# Side-chain requirements of a minibinder against a PilZ domain protein

The target was a PilZ domain-containing protein, modelled with this sequence: MFTECEKASVFSLTGVFIAEVRVVDSHMDSMGLIFNEEDMDKVNTESVIVFHDGVQGLVTCKCRLSGRVKISGEEIGEIGNAIYKVPCVIDELIGTEQRRRDLKVRVSLPVILETADSDGKVTHIAAKIKDLSAGGVGLETAVELSVGQIFSFLFETDNDCTRLKGCILWIKKLSGENEPPRYRYGSRFFDMTSYQESMVRKFAFLEQLKKRKTQ

The starting design was a helical minibinder of 70 residues: MNDLAEVVLRQVPQVIELKRKHDAGRLDPDDAEDLKRVIEAGRALLPAGETRVFEIADQMIELVQSLIDQ

The site lay on the target's strands and an adjoining loop, where nonpolar P110, V111, I112 and L154 were accompanied by charged E114, K128, E156 and R163. The binder faced it with helices 1 and 2. Throughout, residues numbered above 100 belong to the target and all others to the binder. All structures and outcomes were computed predictions, and none was tested experimentally.

## The helices against the target strands

L35->I, in helix 2, was predicted to reduce affinity sharply relative to the starting design. L35 had only grazed target L154, yet the variant could not be placed reliably. That marginal contact did not explain so large a loss.

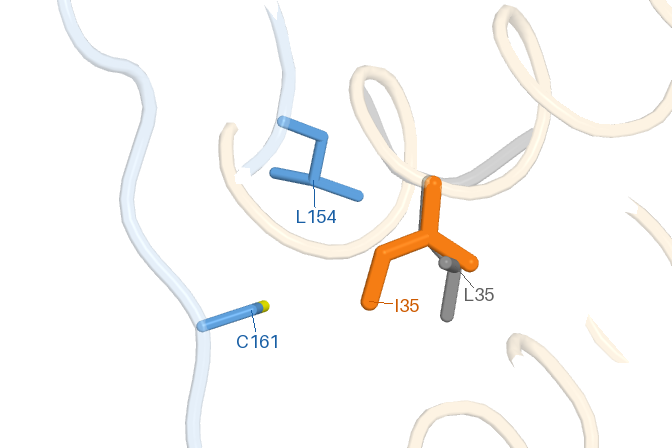
L35->I overlaid on the earlier pose, with the old side chain gray, the new one orange, and target L154 and C161 blue. Only one of the repeated predictions is pictured each time, with dashes for its possible hydrogen bonds; the text follows the consensus of the predictions, so the two can differ.

The Q14->L variant was expected to bind far more weakly than the starting design. In helix 1, Q14 had rested against E156, N159 and C161 and hydrogen-bonded to the D160 backbone. Leucine cannot make that bond, which may be why no dependable complex emerged.

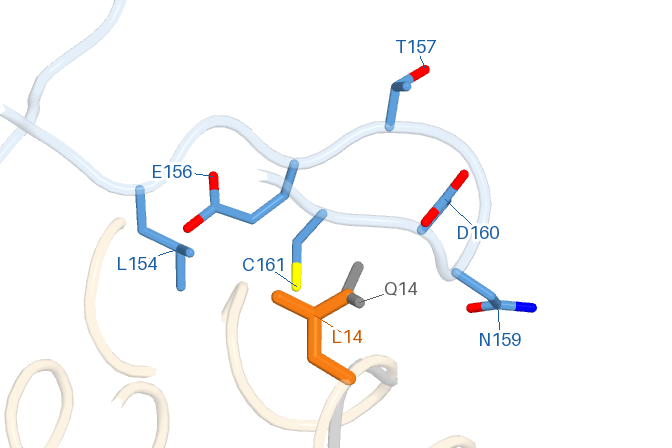
Q14->L overlaid on the earlier pose, near target E156, N159, D160 and C161.

Against the starting design, L4->I won by a wide margin on predicted affinity. Leucine at this helix 1 position had touched I112, whereas isoleucine reached both I112 and A126, and binder L45 also settled against I112. Branching closer to the backbone apparently suited this nonpolar patch. The mutation was carried forward.

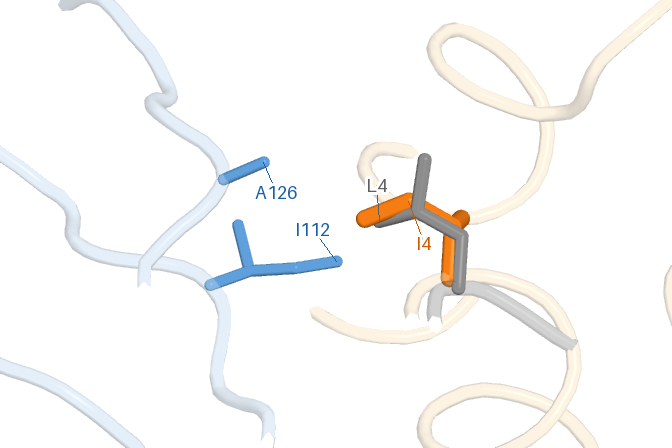
L4->I beside target I112 and A126.

R10->E/R37->L was expected to weaken the complex greatly relative to the best design so far. R10, in helix 1, had formed a salt bridge with E156 and a hydrogen bond to the P110 backbone. R37, in helix 2, had paired with E114, though close to the like charge of R163. The variant had no reliable placement, plausibly because neither salt bridge could form, but the two effects could not be separated.

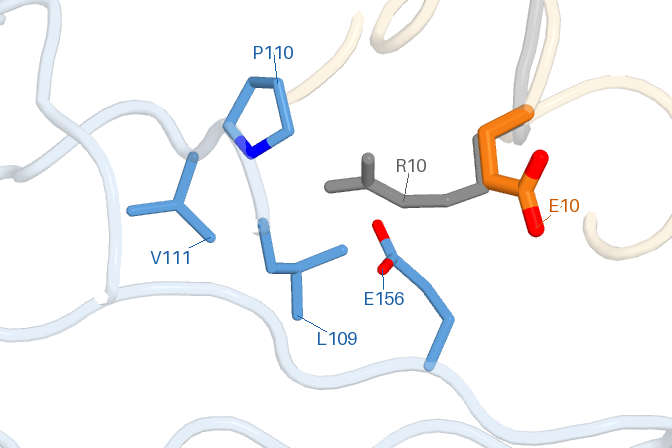
R10->E overlaid on the earlier pose, near target P110 and E156.

For predicted binding, D3->K in helix 1 was highly detrimental. D3 had lain against P110 and formed a salt bridge with K128. Lysine presumably turned that attraction into repulsion, and the binder's position became uncertain.

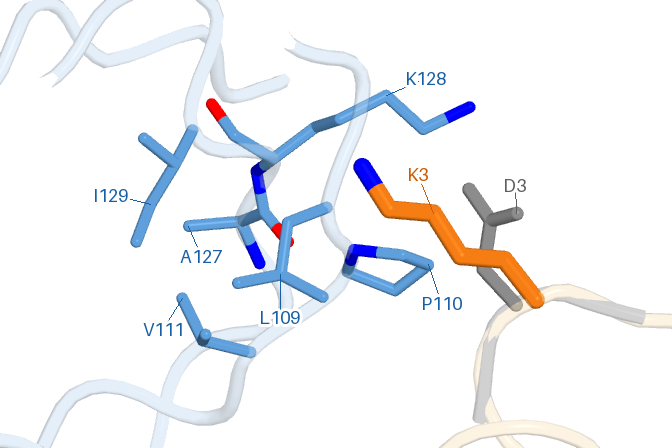
D3->K overlaid on the earlier pose, near target P110 and K128.

R10->F was predicted to reduce affinity steeply compared with the best design so far. No convincing complex was found, probably because an aromatic ring could replace neither arginine's charge pairing with E156 nor its hydrogen bond to P110.

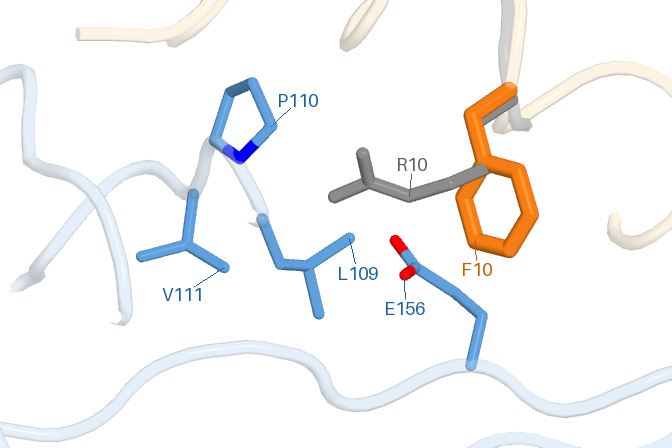
R10->F overlaid on the earlier pose, near target P110, V111 and E156.

The D3->T/L45->F variant was expected to bind much more weakly, and its placement was unresolved. Threonine lacked the charge that had paired with K128, while phenylalanine in helix 2 may have crowded I112. Either mutation could have been responsible.

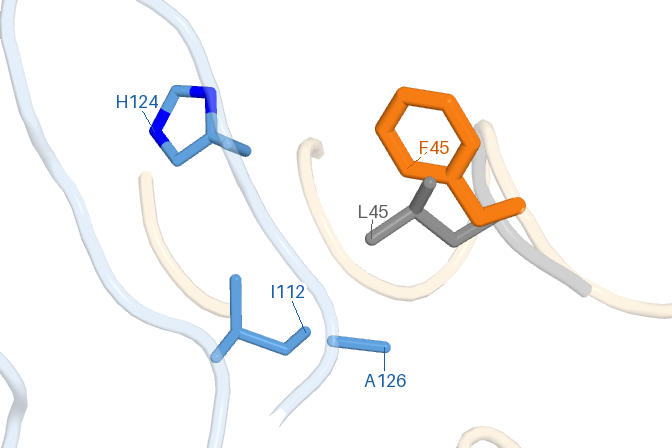
L45->F overlaid on the earlier pose, near target I112, H124 and A126.

Against the best design so far, Q11->L/D34->E lost heavily on predicted affinity. Q11, in helix 1, had hydrogen-bonded to E156, which leucine cannot do. D34, in helix 2, had formed a salt bridge with R163, and glutamate kept the charge but lengthened the side chain. The variant gave no trustworthy structure, and neither mutation was tested alone.

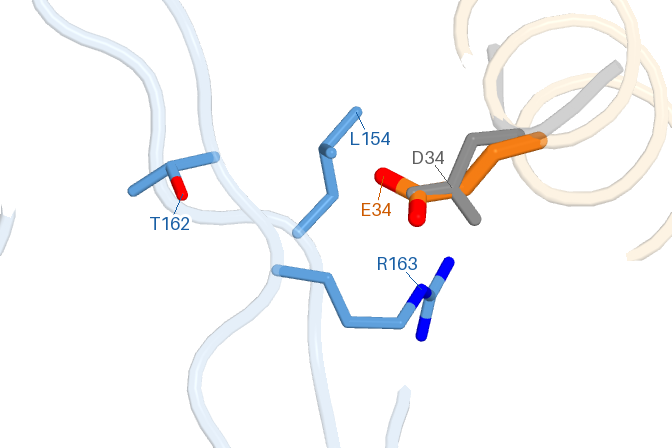
D34->E overlaid on the earlier pose, near target L154 and R163.

V7->G was expected to weaken the complex severely. From helix 1, V7 had nestled against P110, V111 and I112. The variant adopted a different pose, in which G7 merely brushed F205 and L209, suggesting that valine's nonpolar bulk had helped hold the helix on the strand.

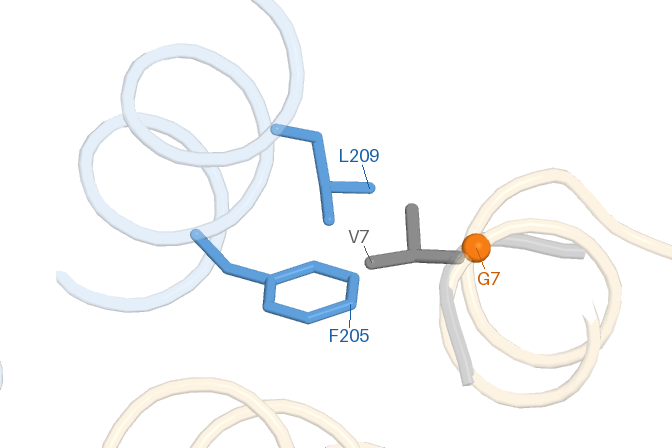
V7->G near target F205 and L209, with the earlier binder overlaid on the variant's pose.

## The target loop and the binder's N-terminus

For predicted binding, E17->L in helix 1 was beneficial. Glutamate had scarcely reached N159, whereas leucine packed against it. Removing a negative charge near the loop's acidic D158 and D160 may also have helped. L17 joined I4 in the best design so far.

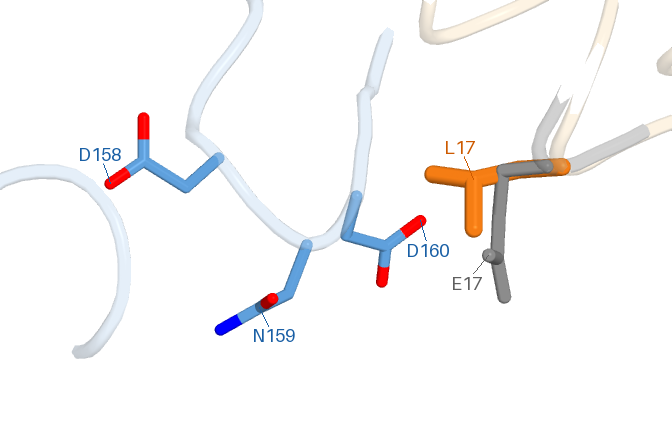
E17->L beside target D158, N159 and D160.

M1->Q, compared with that design, was predicted to reduce affinity drastically. The terminal methionine had made no persistent contact with the target, so the contacts did not explain why the variant lacked a reliable pose.

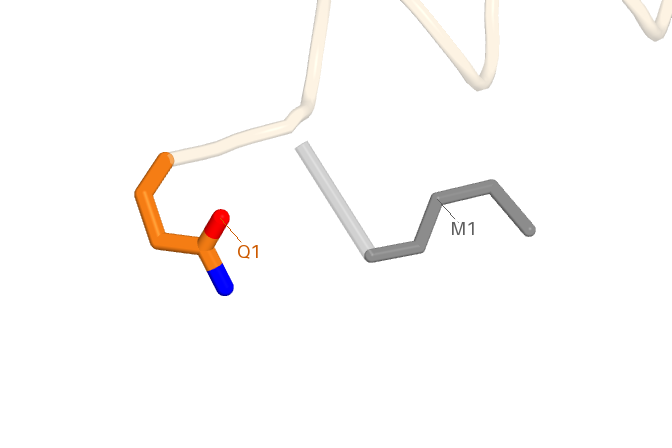
M1->Q overlaid on the earlier pose, with no target residue close enough to draw.

The L17->R/D31->Q variant was expected to bind more strongly than the best design so far. R17 kept the packing against N159 and added hydrogen bonds to the backbones of D158 and N159. In helix 2, where D31 had made no lasting contact, Q31 hydrogen-bonded to D160 and the C161 backbone and lay against C161. Elsewhere, binder K21 gained a salt bridge with D160, and L35 met C161. The acidic loop seemed to favor hydrogen-bond donors and a less negative partner, although neither mutation could be credited alone. Both were carried forward.

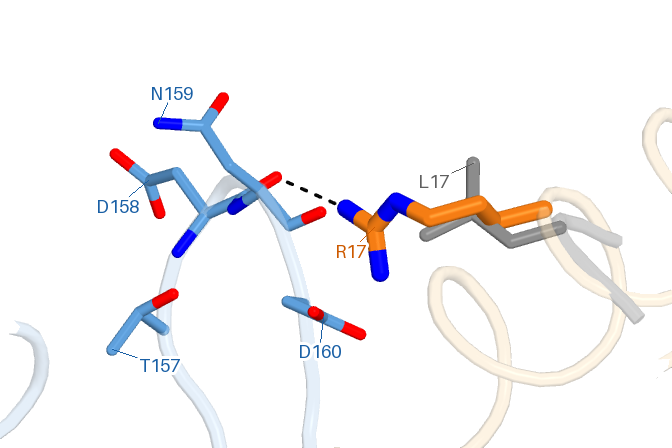
L17->R beside target T157, D158, N159 and D160.

## The strand surface and its charged flanks

Against the best design so far, V7->G/Q14->F lost decisively on predicted affinity and could not be positioned with confidence. Glycine removed the side chain that had covered P110, V111 and I112. Q14 had by now been hydrogen-bonding to the T157 backbone while touching E156 and C161, and phenylalanine offered no equivalent bond. Both changes may have contributed.

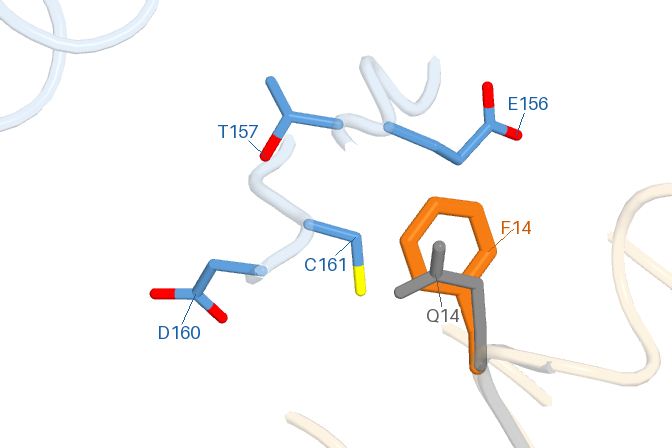
Q14->F overlaid on the earlier pose, near target E156, T157 and C161.

R10->F, now made alongside R17 and Q31, was again expected to weaken the complex greatly. F10 only skimmed E156, and the salt bridge and the hydrogen bond to P110 were gone. I4 also lost its packing against I112, Q11 its packing against E156, and R17 its hydrogen bond to N159. R10 therefore appeared to steady much of helix 1.

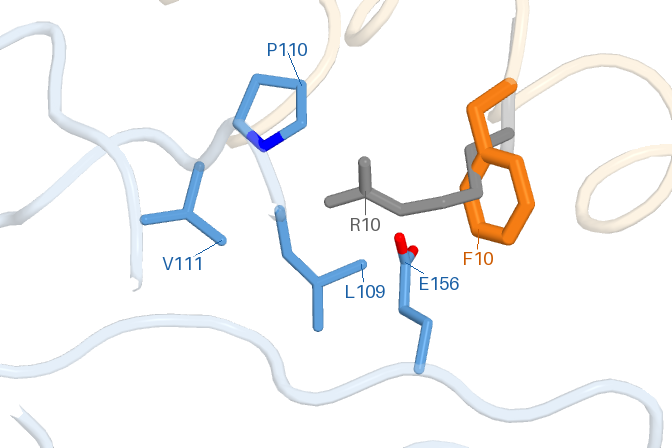
R10->F beside target L109, P110, V111 and E156.

For predicted binding, L35->D was strongly detrimental. Leucine had been resting against C161, and the variant yielded no dependable pose. Aspartate probably introduced a charge where nonpolar packing was preferred. Since isoleucine had also fared poorly, leucine's shape or its preference for helices may have mattered as well.

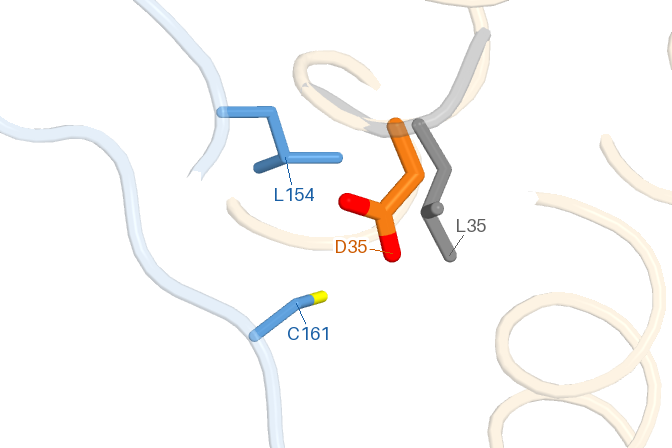
L35->D overlaid on the earlier pose, near target L154 and C161.

D3->E/A48->D was predicted to leave affinity about level with the best design so far. E3 retained both the packing against P110 and the salt bridge with K128, while position 48, in a binder loop, made no sustained target contact before or after. Charge thus seemed more important than length at position 3. Neither mutation was kept.

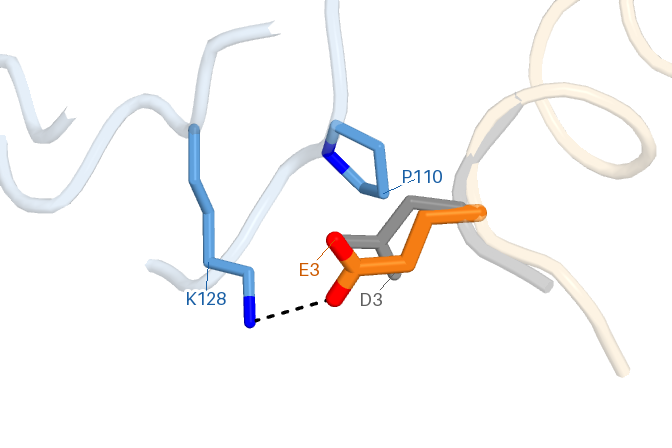
D3->E beside target P110 and K128.

The R10->E/V38->A variant was expected to bind far more weakly, and no reliable arrangement was found. Glutamate at position 10 would have faced the like charge of E156, and alanine in helix 2 shortened the side chain that had met L154. The loss was consistent with the other R10 variants, but the cost of V38->A alone remained unknown.

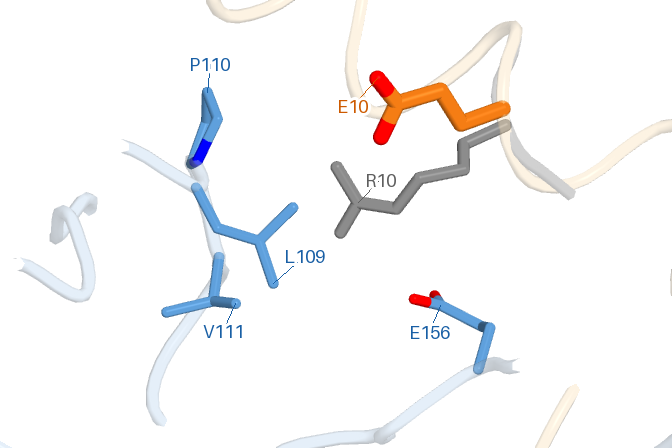
R10->E overlaid on the earlier pose, near target L109, P110, V111 and E156.

## The interface as a whole

The best design overall carried L4->I/E17->R/D31->Q and was predicted, with a confidently modelled interface, to bind far better than the starting design.

Its sequence was: MNDIAEVVLRQVPQVIRLKRKHDAGRLDPDQAEDLKRVIEAGRALLPAGETRVFEIADQMIELVQSLIDQ

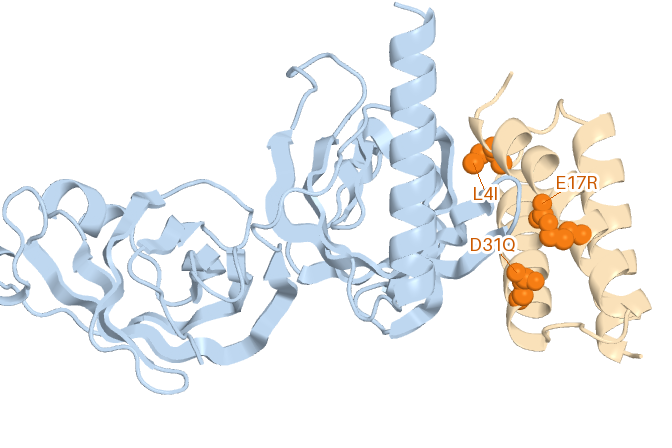
The whole final complex, with the target pale blue, the binder pale orange and the side chains that differ from the start as orange spheres.

On the strands, the predictions favored closely fitted nonpolar side chains: isoleucine at binder position 4 against I112 and A126, valine at 7 over P110 to I112, and leucine at 35 against C161. V38, A41 and L45 extended this packing, although their individual contributions were not isolated.

Among polar positions, they favored arginine at 10 to link E156 with the P110 backbone, an acidic residue at 3 opposite K128, and glutamine at 14 to reach the target backbone. Around the acidic loop, the hydrogen-bond donors R17 and Q31 were favored as a pair. Q11, D34 and R37 also had polar partners but were changed only in double mutations.

The predictions argued against placing like charges opposite K128 or E156, exchanging hydrogen-bonding residues at 10 or 14 for hydrophobic ones, and removing the side chain at 7. They also disfavored the replacements tried at L35 and, for reasons the contacts did not reveal, at M1.